# Fitting an antibody to an AraC/XylS-type helix-turn-helix domain

A lone tryptophan sits on a helix of our target, an HTH araC/xylS-type domain-containing protein, just ahead of a greasy stretch of methionine, valine and leucine. What should an antibody offer such a surface?

The target sequence: MSRLFSGETGLSVRRWRRQMHVVVALPMLAGGKTVQAIADELGYDSAGAFVTMFRKTVGAPPKRFLAERSTRLRGPSLSAGNPSGTAR

The starting antibody Fv: VH: QVQLQQPGAELVKPGASVKMSCKASGYTFTFYFITWVKQRPGQGLEWIGDIFPGTDFTNYNEKFKSKATLTVDTSSSTAYMQLRSLTSEDSAVYYCARIDFYTAYIVFKGDYWGQGTSVTVSS VL: DIVLTQSPVSLAVSLGQRATISCRASESVGDGLFNGMYWYQQKPGQAPKLLIYRVSNLASGIPARFSGSGSRTDFTLTIHPVEADDVATYYCQQFNGPILTFGGGTKLEIK

Predicted structure:
Amino acid sequence: MSRLFSGETGLSVRRWRRQMHVVVALPMLAGGKTVQAIADELGYDSAGAFVTMFRKTVGAPPKRFLAERSTRLRGPSLSAGNPSGTAR
Amino acid sequence: QVQLQQPGAELVKPGASVKMSCKASGYTFTFYFITWVKQRPGQGLEWIGDIFPGTDFTNYNEKFKSKATLTVDTSSSTAYMQLRSLTSEDSAVYYCARIDFYTAYIVFKGDYWGQGTSVTVSS
Amino acid sequence: DIVLTQSPVSLAVSLGQRATISCRASESVGDGLFNGMYWYQQKPGQAPKLLIYRVSNLASGIPARFSGSGSRTDFTLTIHPVEADDVATYYCQQFNGPILTFGGGTKLEIK
Repeated sequence: MSRLFSGETGLSVRRWRRQMHVVVALPMLAGGKTVQAIADELGYDSAGAFVTMFRKTVGAPPKRFLAERSTRLRGPSLSAGNPSGTAR
Repeated sequence: QVQLQQPGAELVKPGASVKMSCKASGYTFTFYFITWVKQRPGQGLEWIGDIFPGTDFTNYNEKFKSKATLTVDTSSSTAYMQLRSLTSEDSAVYYCARIDFYTAYIVFKGDYWGQGTSVTVSS
Repeated sequence: DIVLTQSPVSLAVSLGQRATISCRASESVGDGLFNGMYWYQQKPGQAPKLLIYRVSNLASGIPARFSGSGSRTDFTLTIHPVEADDVATYYCQQFNGPILTFGGGTKLEIK
């Protein structure tokens, strides 16, 4: 905790903020918000700027990262909540 | 249906360690923080820390940084808290919870709590 | 850390009347992406249950007779009208970045 907020390095605050932006973006994507809407809410100049930050932080673009995390946890209930019969 | 399942009780000796589980189901485990909260008998609530299973990013209350270790196993959708060097002050109910603190400004999904694990430290 | 002081420590309120619970913060609490004020209800032997998030927003499934208000250092939970099911302990809780603190609790009883 204190290492992330030492106040002696602005880089540690900036890194913390980027990680938190990734954290909040995942449930927003899962809830149906577009990458553009998420970028706007988090204060990025563009969807591209947000995607670049996201990719640098976790190593994959938002849609791919979401798909990998959603697929691992979906199991037999994948048909629920999607009447067209497709997984997300 | 979101559920967090915790064992009901742990009886441990002073000086030992205990590792308790919090098994999540009904949602995408890697998308939400798991928060851990302590409550001594007849006392209020204390935040211990939280962990984001998607990246293992953790935040600790400084008071608990030397006492608690938070981990996750994403393959079993289970969060763990290990308490070390137990004393009578550690006798409490320990809750795991999914609370949308970090997204409540933008997208609130609710709060979901385990039933708590009662830890009793006795000689 | 922000210290939250709740008052009163306990109160007794007649059915149908108004209960007012105060939470005072040692520092200003914002309402943004990484900060806010929350209120919880806890009945004996149960886990806490969220009532109010981000100062004044009613959590899902919570009756409209619960309301929250306030800003900066002074926050209030109001229950009106009070019902028998409201006998519980109520906690305020602030979130400021990764740091969370709880108030000491207020016990509500029916008189």

Every structure and binding effect here is computed, and none is measured. Numbering runs sequentially along each chain, with no antibody scheme applied. Each round modifies the working design, meaning the best one so far, and is judged against it.

## Round 1: heavy-chain F52→W + light-chain P98→L

Heavy-chain F52 rests on target V23 and L26, and light-chain P98 on target F5 and W16. How does predicted affinity change when both grow?

It falls, so the starting design stays. The antibody docks differently, with W52 on target W16 and M20, and L98 on target L26, P27, A30 and L66. The original arrangement may lack room for the bulk, though either substitution could be responsible.

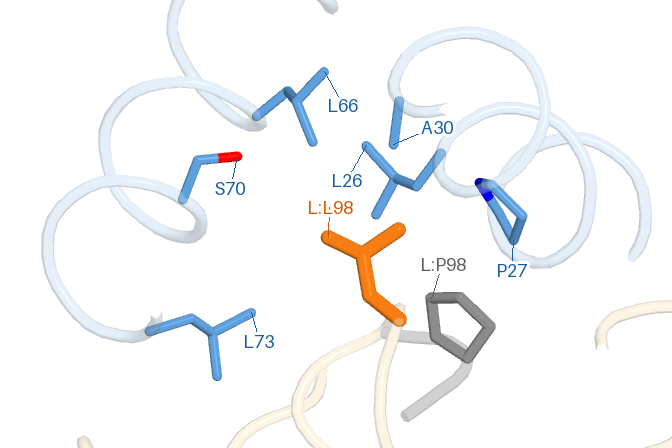
Light-chain P98→L near target L26, P27, A30 and L66, with the old binder laid onto the new pose (old side chain gray, new orange, target residues blue). Only one of the repeated predictions is pictured each time, with dashes for its possible hydrogen bonds; a bond that most other predictions lack is treated as absent in the text.

## Round 2: heavy-chain F33→L + I106→L

Heavy-chain F33 contacts target M20 and V23, while I106 meets target M28. What do two leucines do to predicted affinity?

They raise it greatly, and both join the working design. L33 keeps the same partners, and L106 adds target P27. The pose shifts, bringing heavy-chain F52, T55 and N59 against target V22, V58 and W16 respectively, while heavy-chain F57 leaves target M20. Better seating of the CDR-H2 loop may explain the gain, but neither leucine can take sole credit.

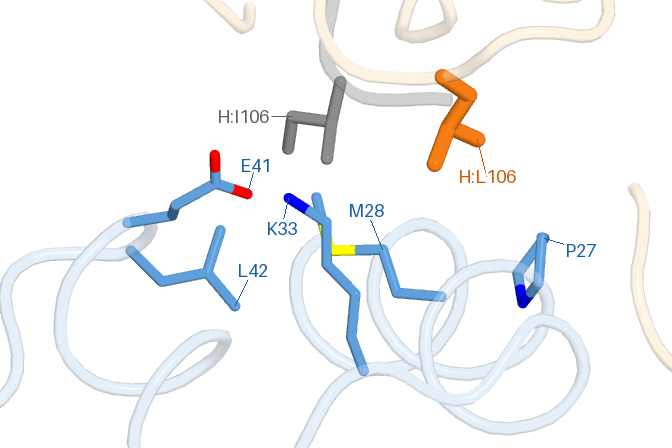
Heavy-chain I106→L beside target P27 and M28.

## Round 3: heavy-chain F31→I

Heavy-chain F31 lies against target L26 and L66. Does isoleucine leave modelled binding intact?

No, it impairs it, and F31 stays. Isoleucine reaches both leucines, but the antibody shifts: heavy-chain F52 loses target V22, and heavy-chain T55 loses a hydrogen bond to target Q19. The flat ring probably supports the wider interface better than a branched side chain.

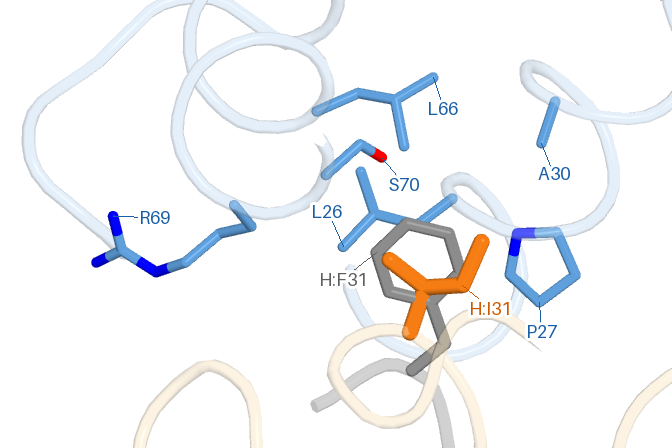
Heavy-chain F31→I with target L26, L66 and R69.

## Round 4: heavy-chain D100→E + Y105→S

Heavy-chain D100 has no stable contact with the target, and Y105 only grazes target E41. Is this variant a worse binder than the working design?

No, it is predicted to bind better, and both substitutions are kept. S105 hydrogen-bonds to target E41, E100 still finds no lasting partner, and light-chain F95 loses target W16. A small polar residue may fit beside the target's glutamate more easily than tyrosine, although an indirect effect of E100 is also possible.

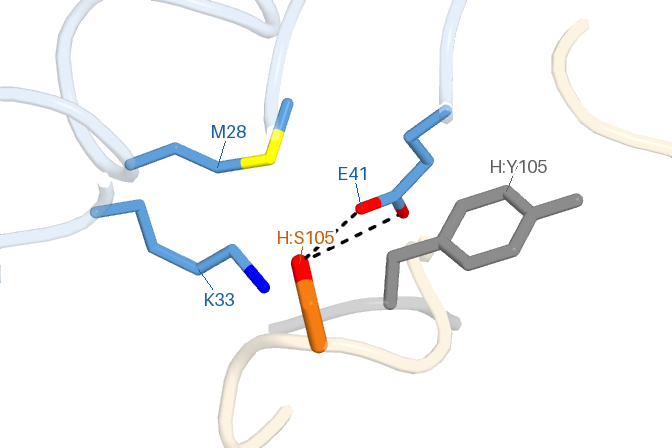
Heavy-chain Y105→S near target M28, K33 and E41.

## Round 5: heavy-chain F31→N

Heavy-chain F31 now touches target L26, L66 and R69. True or false: asparagine here makes a weaker binder?

True, predicted binding is much weaker, so F31 remains. N31 holds only target L26. Heavy-chain T30 loses its hydrogen bond to the target's R69 backbone, and heavy-chain Y32 and F52 lose target P27 and L26 respectively. A short polar amide seems a poor cover for this oily patch.

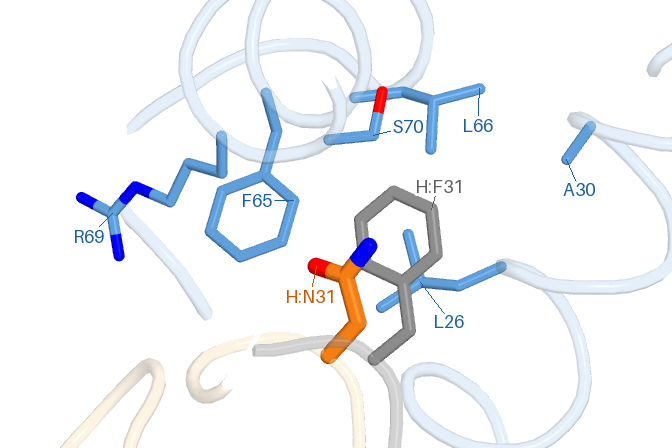
Heavy-chain F31→N with target L26, F65, L66 and R69.

## Round 6: heavy-chain F52→M

Heavy-chain F52 spans target V22, V23 and L26. Relative to the working design, is the methionine variant tighter or looser?

Far looser, by prediction, and it is dropped. M52 retains only target V23. Heavy-chain T55 lets go of target Q19 and V58, and heavy-chain N59 of target W16, while new contacts form with target A30 and M20. Methionine is hydrophobic too, so the ring's breadth and rigidity probably matter.

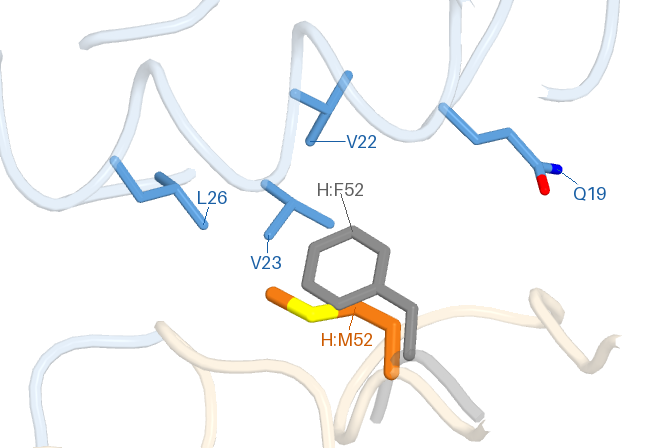
Heavy-chain F52→M among target Q19, V22, V23 and L26.

## Round 7: heavy-chain S105→Q

Heavy-chain S105 hydrogen-bonds to target E41. What happens to predicted affinity with glutamine in its place?

It holds steady, and the working design keeps serine. Q105 gives up the bond and merely brushes target K33. That suggests the bond is worth little, as often happens when water can satisfy both partners.

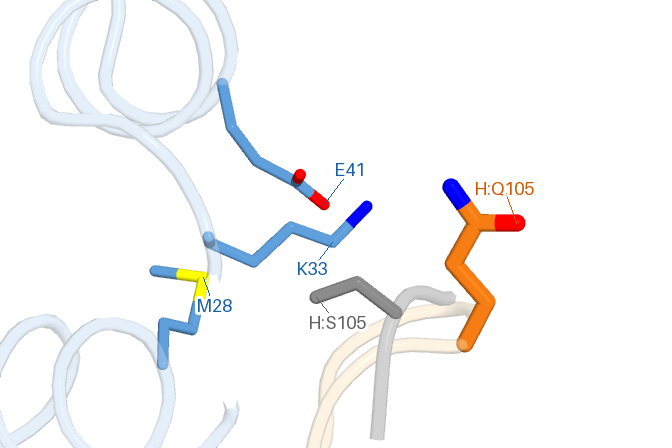
Heavy-chain S105→Q near target K33 and E41.

## Round 8: heavy-chain F57→Q + light-chain P98→W

Both original residues touch target W16, and heavy-chain F57 also meets target Q19. What does replacing them do to computed affinity?

It lowers it sharply, and neither substitution is kept. The variant cannot be placed reliably on the target, so its contacts offer no explanation. Removing one ring beside the target's tryptophan or crowding in another could each be harmful.

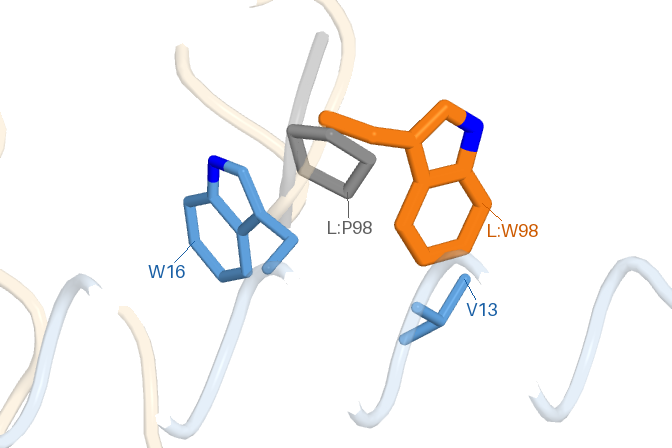
Light-chain P98→W near target V13 and W16, with the variant laid onto the earlier design's pose.

## Round 9: heavy-chain F31→M + N59→W

Heavy-chain F31 sits against target L26, L66 and R69, and N59 against target W16. Does binding survive this pair intact?

No, predicted binding suffers badly, and the pair is discarded. In a shifted pose, M31 meets target W16 and W59 meets target P27, roughly trading ends of the site. The lost phenyl ring, the added bulk or both may unseat the antibody.

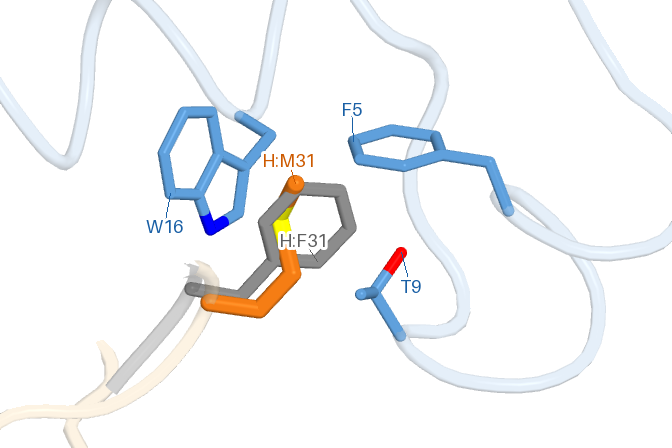
Heavy-chain F31→M near target F5, T9 and W16, with the old binder laid onto the new pose.

## Round 10: heavy-chain T28→K

Heavy-chain T28 contacts target S70. Does lysine make the antibody a worse binder?

No, it is expected to bind about the same, and T28 stays. K28 skims target R69, S70 and L73, the pose shifts, and heavy-chain T30 loses its bond to the target's R69 backbone. This edge of the interface appears to contribute little.

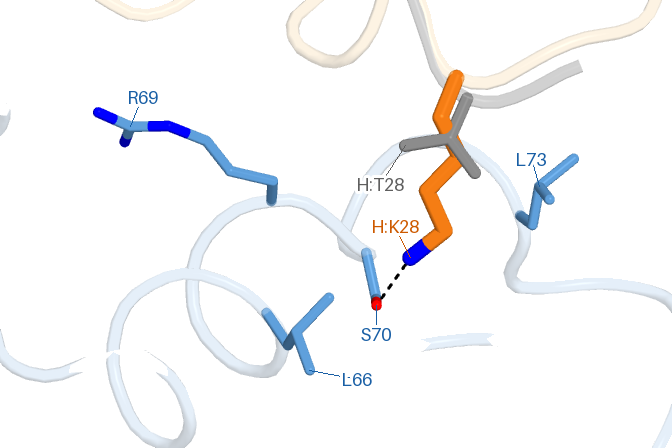
Heavy-chain T28→K beside target R69, S70 and L73.

## Round 11: heavy-chain T55→Y

Heavy-chain T55 hydrogen-bonds to target Q19 and leans on target V58. True or false: tyrosine weakens binding?

True, and the predicted loss is large, so threonine is retained. The antibody adopts another pose, with Y55 on target M20, V24 and L42. Both residues carry a hydroxyl, but tyrosine holds it at the end of a ring that probably cannot fit the same space.

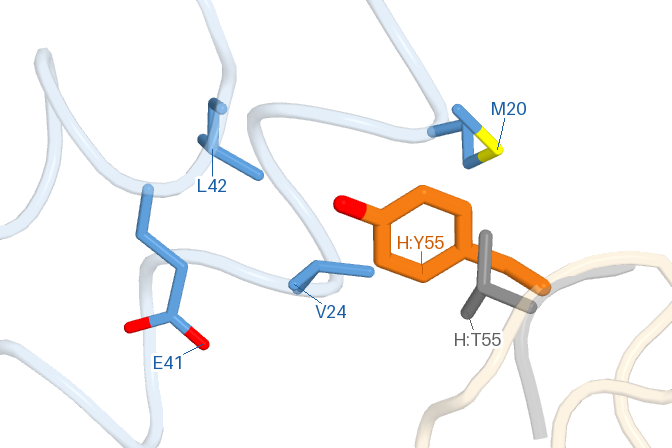
Heavy-chain T55→Y near target M20, V24 and L42, with the old binder laid onto the new pose.

## Round 12: heavy-chain T103→R + L106→V

Heavy-chain T103 lightly brushes target V24, M28 and E41, while L106 covers target P27 and M28. Is the variant tighter or looser than the working design?

Neither: predicted affinity is about equal, and the pair is not adopted. R103 has no consistent partner, V106 just reaches target K33, and heavy-chain S105 loses its bond to target E41. Light-chain F95 regains target W16, which may compensate, or the lost contacts may simply be minor.

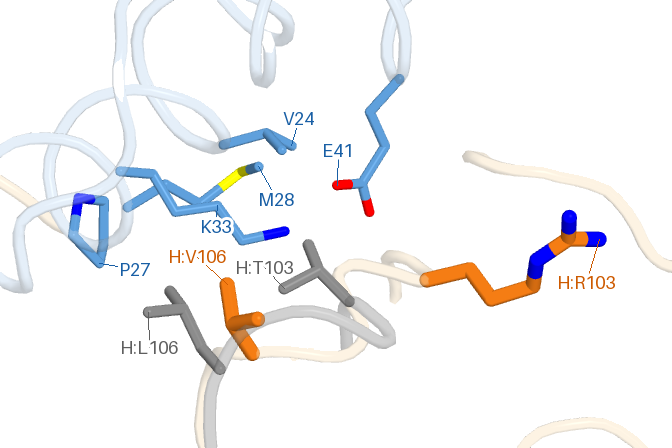
Heavy-chain T103→R + L106→V with target V24, P27, M28, K33 and E41.

## Round 13: heavy-chain G54→L

Heavy-chain G54 makes only glancing contact with target F65 and R69. How does predicted affinity respond to leucine?

It rises, and L54 enters the working design. The new side chain nestles against target V58 and F65. Heavy-chain F31, F52 and T55 gain target F65, Q19 and T57 respectively, although heavy-chain T30 loses target R69 and F31 loses target L66. Leucine likely buries hydrophobic surface that glycine leaves uncovered.

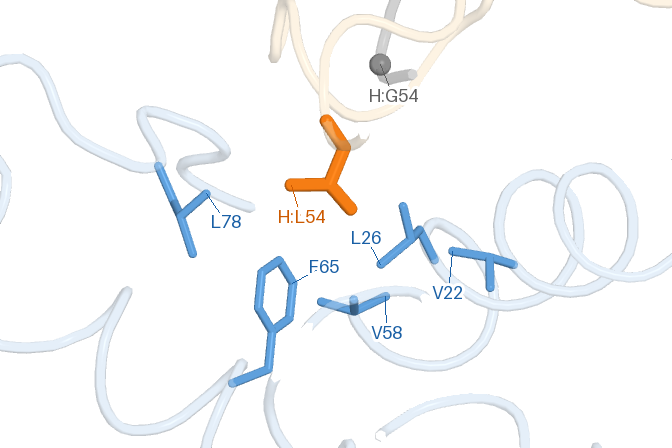
Heavy-chain G54→L among target V22, L26, V58 and F65.

## Round 14: heavy-chain S105→T

Heavy-chain S105 now hydrogen-bonds to target E41 through both backbone and side chain. What does threonine do to modelled affinity?

Nothing meaningful, so serine stays. T105 still hydrogen-bonds to target E41 and also presses against it. With serine, glutamine and threonine faring alike, this position seems tolerant of neutral polar residues.

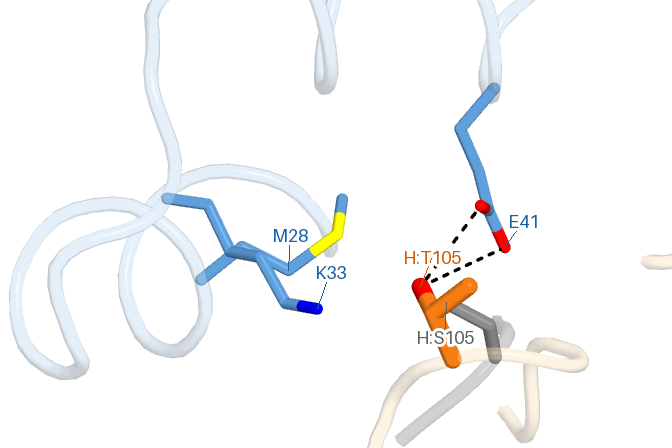
Heavy-chain S105→T near target M28, K33 and E41.

## Round 15: heavy-chain T28→G + light-chain P98→V

Heavy-chain T28 hardly reaches target R69, while light-chain P98 rests on target W16. Do these substitutions leave binding intact?

No, predicted binding is severely impaired, and both are dropped. V98 still meets target W16, but the pose shifts. That tryptophan gains heavy-chain L33 and D50 and loses light-chain F34, while heavy-chain Y32 and F52 leave target P27 and L26. Adding glycine or removing proline can loosen a loop, so either might be the cause.

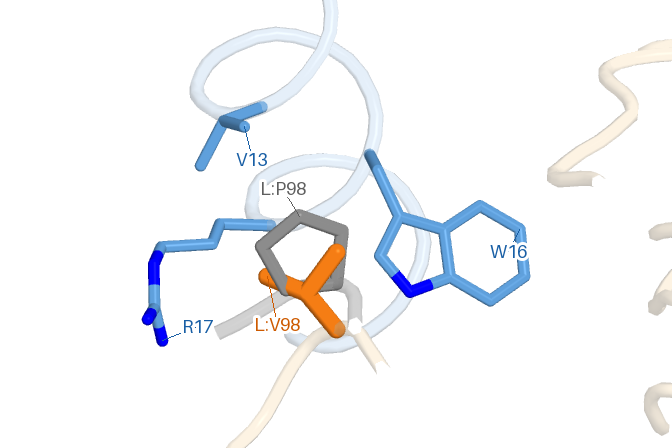
Light-chain P98→V beside target V13, W16 and R17.

## The resulting design

The best design comes from round 13 and carries heavy-chain F33→L + G54→L + D100→E + Y105→S + I106→L. It is predicted to bind far better than the start, and its interface is modelled with confidence.

Its sequence: VH: QVQLQQPGAELVKPGASVKMSCKASGYTFTFYLITWVKQRPGQGLEWIGDIFPLTDFTNYNEKFKSKATLTVDTSSSTAYMQLRSLTSEDSAVYYCARIEFYTASLVFKGDYWGQGTSVTVSS VL: DIVLTQSPVSLAVSLGQRATISCRASESVGDGLFNGMYWYQQKPGQAPKLLIYRVSNLASGIPARFSGSGSRTDFTLTIHPVEADDVATYYCQQFNGPILTFGGGTKLEIK

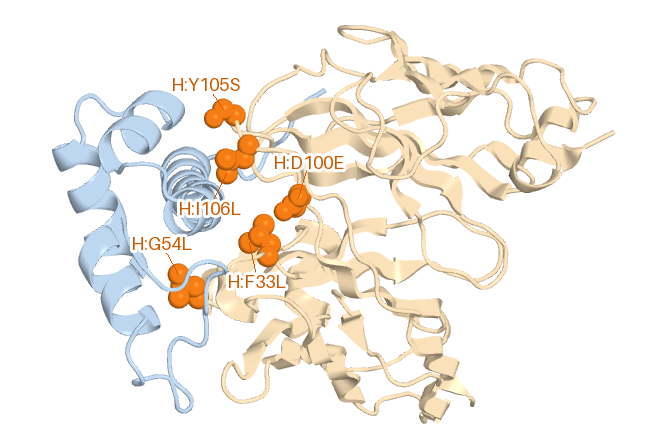
The final complex, with the target pale blue, the binder pale orange and side chains that differ from the start as orange spheres.

## What this target wants

The predictions favor well-fitted hydrophobic side chains over the target's greasy helical face. Heavy-chain F31 covers target L26, F65 and R69, and heavy-chain F52 covers target Q19, V22, V23 and L26. Phenylalanine beats every single substitution tried at either position. Beside them, the favored residues are heavy-chain L54, against target V58 and F65, and the compact heavy-chain T55, bonded to target Q19.

Target W16 is surrounded by heavy-chain F57 and N59 and light-chain F34, F95 and P98. Every variant altering this group loses predicted affinity, which argues for preserving it, though each carries two substitutions.

The predictions also favor leucines at heavy-chain 33 and 106, and heavy-chain E100 with S105, but these gains are established only as pairs. There is more freedom around target M28 and E41, where heavy-chain 105 accepts several neutral polar residues and the hydrogen bond appears optional.

The substitutions to avoid, on these predictions, are those that remove the rings at heavy-chain 31 or 52 or put a bulky ring at heavy-chain 55. Their effects spread to contacts well beyond the altered residue.